User: The target is Clostridial hydrophobic W from Streptomyces, possibly a single domain of it.

Target sequence: MAEAATEEVKVCYRAHVAGKGWMEWNCNGQFAGTVGENRAIEAMDIQVWGRGYFCADAHIRNVGWQAPYGDCVASGQVKRVGTVGQALPMEAVRITLSYGSLEGIGHVQDIGWIGPFRGDHITVGTTGQGKNLELVTLKVIG

Starting nanobody, numbered sequentially along the chain: QVQLQESGGGLVQPGGSLRLSCAASGTVSSLALMGWYRQAPGKERELVASISGRGFTHYAESVEGRFTISRDNVKNTLYLQMNSLKPEDTAMYYCRDIWTDSWGQGTQVTVSS

Predicted structure:
């Protein structure tokens, strides 16, 4: 008999970028955002499949963590973090899988590339430094 | 930061049951993602079960069907009901607020005849 299909494991995301609006969806380590344009990510949509529910939050300029204890959605649902239309940069994004591991890489204003960050709960970006998160990658690695 | 205290561990015969509790204190207005982890002698700490504030749950394969995670948001308390216990369930059990990466001190569960 045929084996039952396993749920596809992937993470997809898109960034709302200052001066550009929503950019295209990217998955599994592809780049979301820009480098060398001095443009902040302002919001992200994030989806994860194959690792149960997931949670995400953003650290926003002059606001701090948007949902300090996190907010979670079911597998495959879109979780939006950050803001749209308010010209407020994101400084960091944090994501938690209910199980498994993520890898994230970022590009931060005046710092450059940061990461990789790995674990079931990762933060990509910085806090308390006033530095824009410009680009994020996310990849499920375990 | 959240402070976590486990209780309810002990010695139990195979096939028995225990209920673990984890009391959360400090600045706890909402507990978004909580989990129970365990570490047996000579082994790495592993996830047993997790629960979100909206009630999403996940269980390790080894305990699914036997253990139930639950929470009381009024009391800020996390529970793990452990039924049909096996010697392989012997471990130090830890409560974790996953979102803040805060850990309790642990409570010992020993399953032996």
């Amino acid at each position: 008999m045929a084996e039952a299909a396993t749920e596809e494991v992937k993470v997809c995301y898109r960034a709302h970028v200052a001066g550009k609006g929503w950019m295209e969806w990217n998955c599994n380590g592809q780049f979301a955002g820009t480098v060398g344009e001095n443009r902040a990510i302002e919001a992200m949509d994030i989806q994860v499949w194959g690792r149960g529910y997931f949670c995400a939050d953003a650290h926003i300029r002059n606001v701090g963590w948007q949902a300090p204890y996190g907010d979670c959605v079911a597998s495959g649902q879109v979780k939006r973090v950050g803001t749209v239309g308010q010209a407020l940069p994101m400084e960091a994004v944090r994501i938690t899988l209910s199980y498994g591991s993520l890898e994230g890489i970022g590009h931060v204003q005046d710092i450059g590339w940061i990461g990789p960050f790995r674990g079931d709960h990762i933060t990509v970006g910085t806090t308390g430094q006033g530095k824009n998160l410009e680009l994020v990658t996310l990849k499920v690695i375990g | 930061q959240v402070q976590l205290q486990e209780s309810g561990g002990g010695l139990v015969q195979p096939g028995g049951s225990l209920r673990l509790s984890c009391a959360a204190s400090g600045t706890v207005s909402s507990l978004a993602l909580m989990g129970w982890y365990r570490q047996a002698p000579g082994k790495e700490r592993e996830l047993v079960a997790s629960i979100s504030g909206r009630g999403f749950t996940h269980y390790a394969e080894s305990v699914e069907g036997r253990f139930t995670i639950s929470r009381d948001n009024v009391k800020n308390t996390l529970y793990l009901q452990m039924n049909s216990l096996k010697p392989e369930d012997t471990a130090m059990y830890y409560c974790r607020d996953i979102w803040t990466d805060s850990w309790g001190q642990g409570t010992q569960v020993t399953v032996s005849s």

Model: All structures and binding outcomes here are computed predictions, not measurements.

User: The first step puts valine in place of the binder's His58, a CDR2 residue resting against the target's Tyr99. Does this improve recognition?

Model: No, predicted recognition worsens, and no reliable binding arrangement emerges. The shorter valine may fail to replace histidine's ring contact in this setting. The starting design remains the running best.

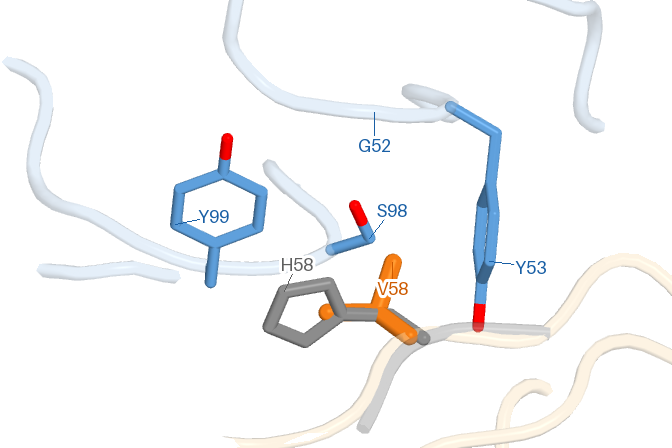
Valine in place of His58, with the old side chain gray, the new one orange, and target residues including Tyr53 and Tyr99 blue. Dashes in these pictures mark polar contacts in a single prediction; the text follows the consensus of the predictions, so the two can differ.

User: The binder's Thr100, in CDR3, has no steady target contact. Would leucine in its place be worth keeping?

Model: Not especially; predicted binding barely changes. Leucine finds no lasting contact either, so its extra hydrophobic surface probably goes unused. Threonine stays.

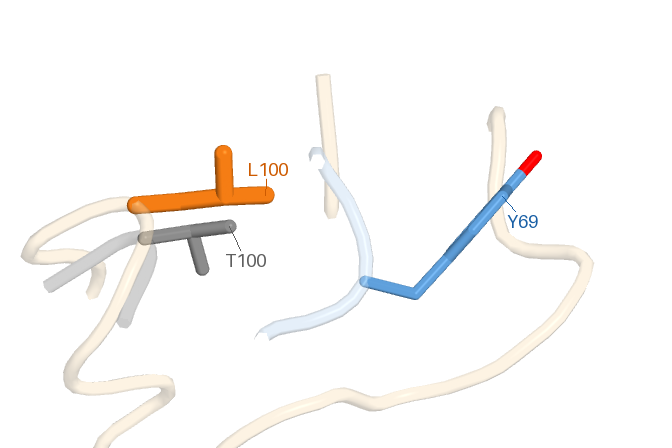
Leucine in place of Thr100, shown with the target's Tyr69.

User: Describe the change in affinity with glutamine in place of that same Thr100.

Model: Predicted affinity holds steady. Glutamine just grazes the target's Tyr69, apparently too lightly to matter, and is not kept.

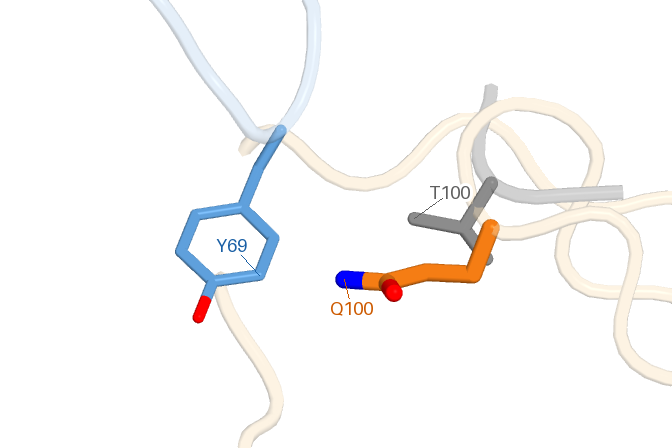
Glutamine in place of Thr100, shown with the target's Tyr69.

User: The binder's Trp99, in CDR3, lies against a broad target patch including Cys55, Tyr69, Arg94, Thr96 and His121. It also hydrogen-bonds to the Pro68 backbone and, through its own backbone, to His121. What does phenylalanine in its place do?

Model: It weakens predicted binding and leaves the docking uncertain. Phenylalanine lacks tryptophan's ring NH and covers less surface, which may matter while this design leans so heavily on that side chain. Tryptophan stays.

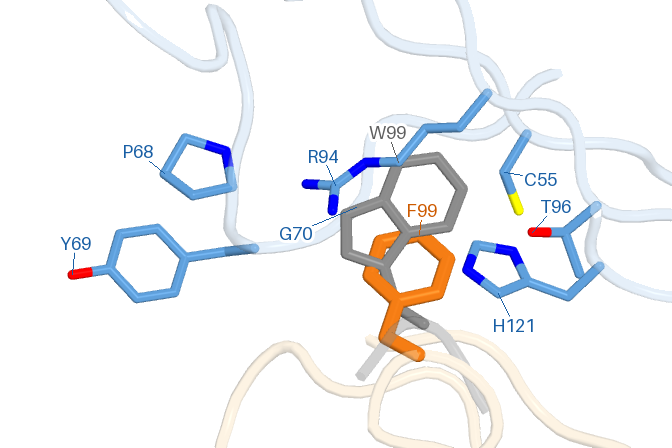
Phenylalanine in place of Trp99, with target residues including Pro68, Tyr69, Arg94 and His121.

User: The binder's Arg54, in CDR2, only brushes the target's Asp71. Determine whether binding rises with asparagine in its place.

Model: Yes, predicted binding rises, making this the running best. Asparagine hydrogen-bonds to the backbone of the target's Cys72, and a short amide probably suits that loop better than a long, flexible arginine. The gain comes even though the binder's Trp99 loses its contact with Ala56 and its bond to His121.

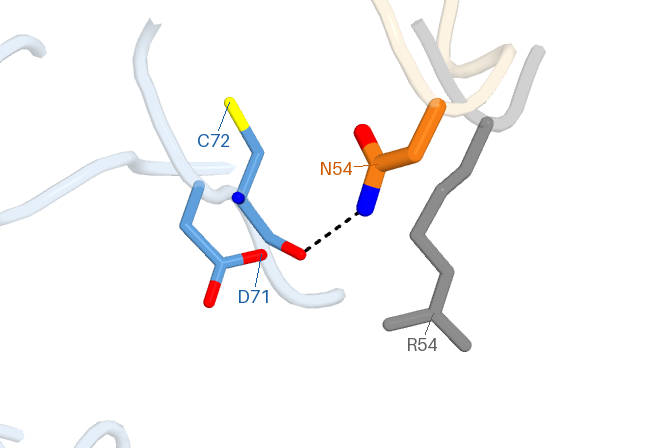
Asparagine in place of Arg54, with the target's Asp71 and Cys72.

User: The binder's His58 now touches the target's Tyr53, Ser98 and Tyr99. Imagine the running best with only valine in place of His58. How would its affinity compare?

Model: Predicted affinity is lower, so histidine stays. Valine keeps the Tyr53 and Ser98 contacts but misses Tyr99, and the binder's Tyr37 loses a hydrogen bond to the target's Asp120. Either loss could contribute.

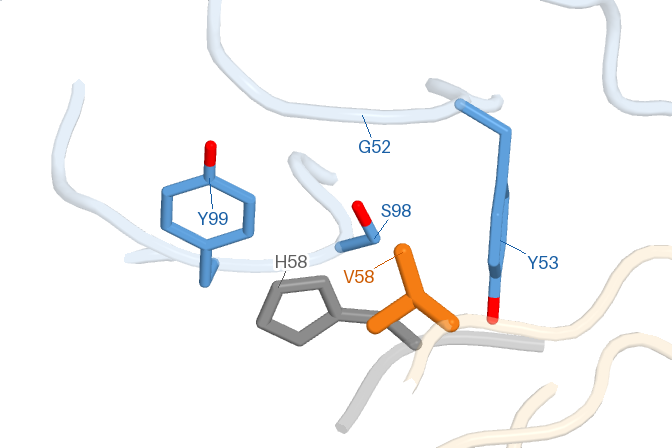
Valine in place of His58, near the target's Tyr53, Ser98 and Tyr99.

User: Next come three binder substitutions together: leucine in place of Phe56, valine in place of His58, and proline in place of Ile98. In CDR2, Phe56 covers the target's Tyr53, Cys72, Val73 and Ala74, while His58 meets Tyr53, Ser98 and Tyr99. In CDR3, Ile98 skims the target's Thr96 and His121. Does recognition improve?

Model: Yes, predicted recognition improves, and all three enter the running best. Leu56 keeps phenylalanine's contacts except Ala74, Val58 reaches all of histidine's partners, and Pro98 settles against Thr96. The backbones of the binder's Ile51 and Ser52 gain hydrogen bonds to the target's Tyr53, although the bond from binder Tyr37 to Asp120 disappears. CDR2 may be seated better, but this step cannot assign credit to any one substitution.

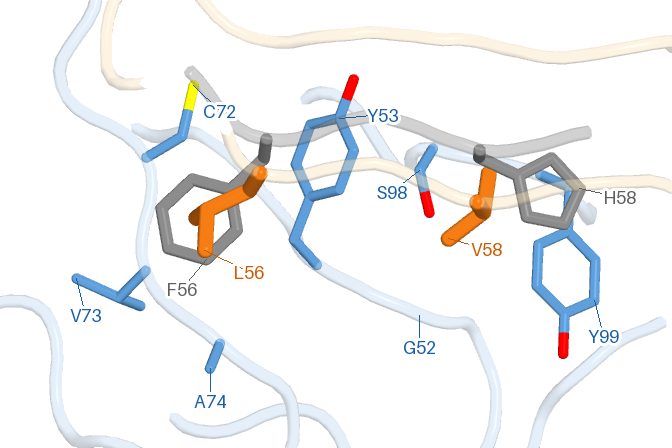
Leucine in place of Phe56 and valine in place of His58, with target residues including Tyr53, Cys72, Val73 and Tyr99.

User: Now the binder takes tryptophan in place of Leu56, histidine in place of Arg96, and threonine in place of Trp99. Leu56 touches the target's Tyr53, Cys72 and Val73; Arg96, in CDR3, forms a salt bridge with Asp120; and Trp99 meets Cys55, Arg94, Thr96 and His121. Is this set worth keeping?

Model: No, predicted binding declines sharply, with no dependable arrangement of the complex. Histidine is shorter than arginine and mostly uncharged, so it would probably lose the salt bridge, while tryptophan might crowd position 56. The three effects cannot be separated, and none of the substitutions is kept.

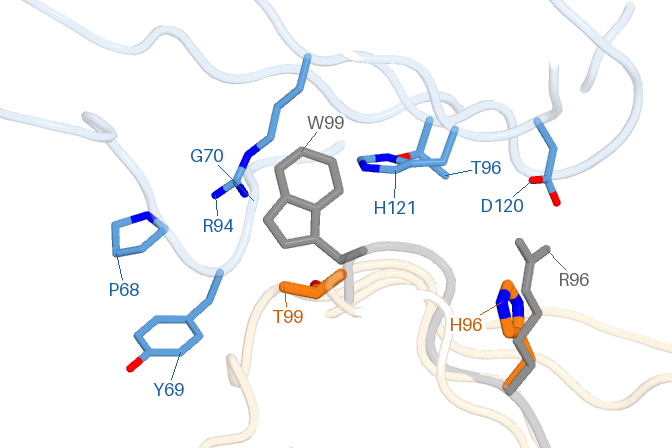
Threonine in place of Trp99 and histidine in place of Arg96, laid onto the earlier design's pose, with target residues including Arg94, Asp120 and His121.

User: Describe the change in affinity with phenylalanine back in place of the binder's Leu56, against the target's Tyr53, Cys72 and Val73.

Model: Predicted affinity falls, so leucine stays. Phenylalanine retains those contacts and regains Ala74, so touching more residues is not enough. This isolates a preference for leucine in the current design, perhaps because it fits better than a rigid ring.

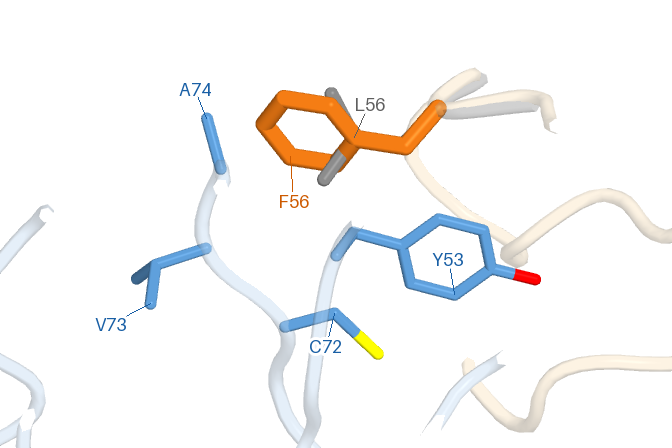
Phenylalanine in place of Leu56, with the target's Tyr53, Cys72, Val73 and Ala74.

User: The binder's Leu33, in CDR1, nestles against the target's Tyr53, Cys55 and Thr96. What does isoleucine in its place do?

Model: Nothing notable; predicted binding holds steady. Isoleucine meets the same residues, suggesting that this patch accepts either branching pattern in a hydrophobic side chain of this size. Leucine is retained.

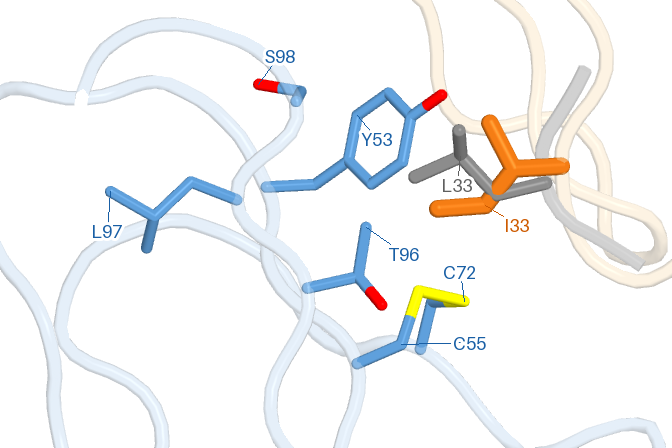
Isoleucine in place of Leu33, with target residues including Tyr53, Cys55 and Thr96.

User: Determine whether binding rises with arginine in place of the binder's Leu56, beside the target's Tyr53, Cys72 and Val73.

Model: No, predicted binding falls steeply, and the binder has no convincing placement. A long, charged side chain is probably a poor match for this largely nonpolar patch. Leucine stays.

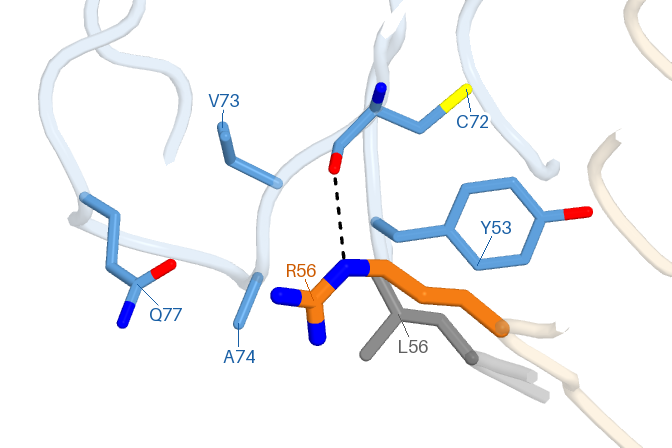
Arginine in place of Leu56, with target residues including Tyr53, Cys72 and Val73.

User: The binder's Tyr59, at the end of CDR2, makes only glancing contact with the target's Met1. How would a version differing only by proline in its place compare?

Model: Its predicted affinity is far lower, with no trustworthy docking, and it is dropped. Losing so faint a contact hardly explains that. More likely, proline's constrained backbone and missing NH disturb the strand that supports the binder's CDR2.

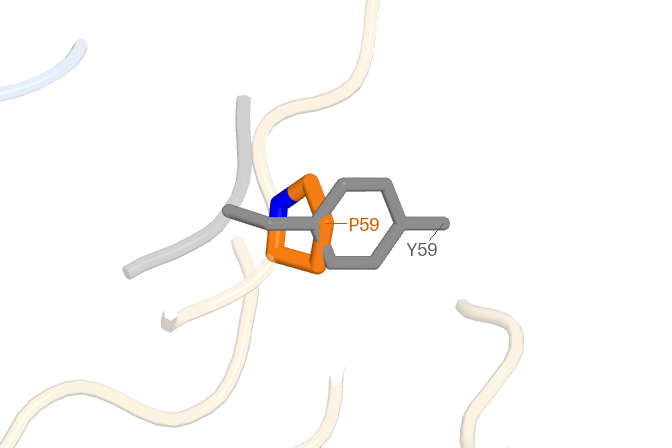
Proline in place of Tyr59, with no target residue close enough to be drawn.

User: Does methionine in place of that same Tyr59 improve recognition?

Model: Yes, predicted recognition improves, and methionine joins the running best. It too only grazes the target's Met1, so the contacts do not explain the gain.

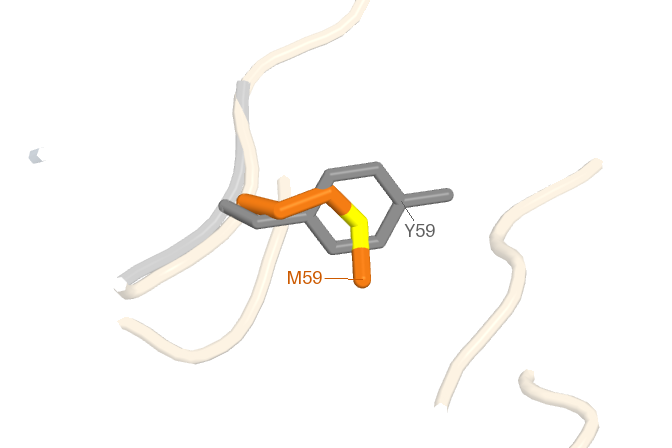
Methionine in place of Tyr59, with no target residue close enough to be drawn.

User: The binder's Trp99 now rests against the target's Arg94 and makes a backbone hydrogen bond to His121. Would serine in its place be worth keeping?

Model: Yes, predicted binding improves, and this becomes the running best. Serine keeps the backbone bond and sits against His121. The binder's Ala32 gains contacts with the target's Cys55 and Tyr69, and its Gly53 forms a backbone-to-backbone hydrogen bond with Gly70. Tryptophan had already lost most of the contacts it held when phenylalanine was tried, so removing its bulk may now let the neighboring loops move closer.

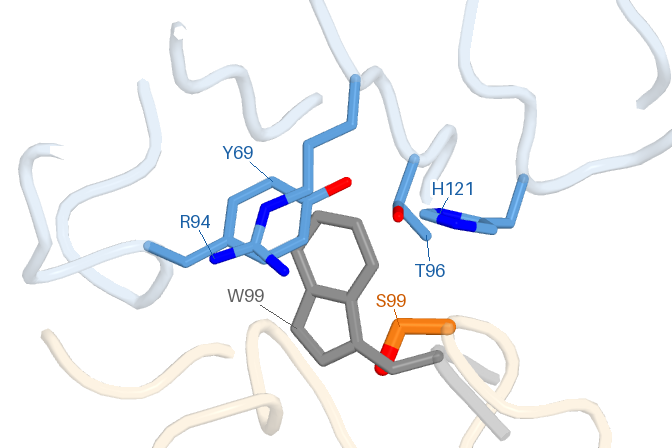
Serine in place of Trp99, with the target's Tyr69, Arg94, Thr96 and His121.

User: This step gives the binder asparagine in place of Thr57, tyrosine in place of Val58, and glutamate in place of Ser99. Thr57 brushes the target's Tyr53, Val58 lies against Tyr53 and Ser98, and Ser99 touches and hydrogen-bonds to His121. Describe the change in affinity.

Model: Predicted affinity falls, and the set is dropped. Asn57 still just brushes Tyr53, while Tyr58 trades valine's contacts for the target's Tyr99. Glu99 meets Tyr69, Arg94 and His121 and forms a salt bridge with Arg94, but loses the backbone bond to His121. The losses may outweigh the new salt bridge, though no single substitution can be blamed.

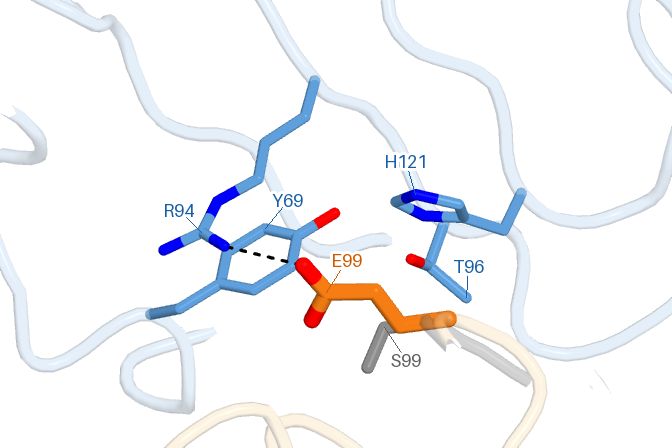
Glutamate in place of Ser99, with the target's Tyr69, Arg94, Thr96 and His121.

User: Which design is best overall, and what does this target want from a binder?

Model: The best carries Asn54, Leu56, Val58, Met59, Pro98 and Ser99. It is predicted to bind far better than the starting design, with a confidently modelled interface.

Final sequence: QVQLQESGGGLVQPGGSLRLSCAASGTVSSLALMGWYRQAPGKERELVASISGNGLTVMAESVEGRFTISRDNVKNTLYLQMNSLKPEDTAMYYCRDPSTDSWGQGTQVTVSS

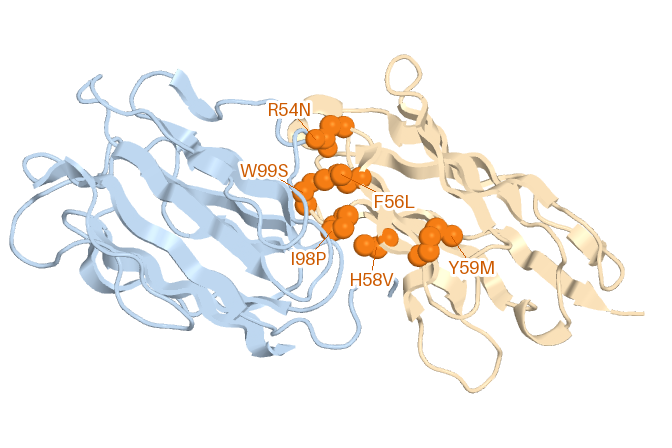
The final complex, with the target pale blue, the binder pale orange, and side chains that differ from the start as orange spheres.

The predictions favor a binder that surrounds the target's Tyr53, with hydrogen bonds from binder residues 50 to 52 and aliphatic side chains nearby: leucine or isoleucine at 33, and leucine at 56. The binder's Gly53 and short, polar Asn54 hydrogen-bond to the backbone of the target loop from Gly70 to Cys72, while its Ala32 meets Cys55 and Tyr69 and its framework Leu47 meets Tyr99.

In CDR3, the favored design pairs Arg96 with the target's Asp120 and sets Pro98 against Thr96, though neither was tested alone. A small serine at 99 holds His121, but was tried only after tryptophan's contacts had dwindled. Valine at 58 depends on context, helping only as part of a combination, if at all. Methionine is favored at 59, and position 100 appears indifferent to the substitutions tried.

The predictions argue most strongly against arginine at 56 and proline at 59, and also against phenylalanine at 56 or, in the starting design, at 99.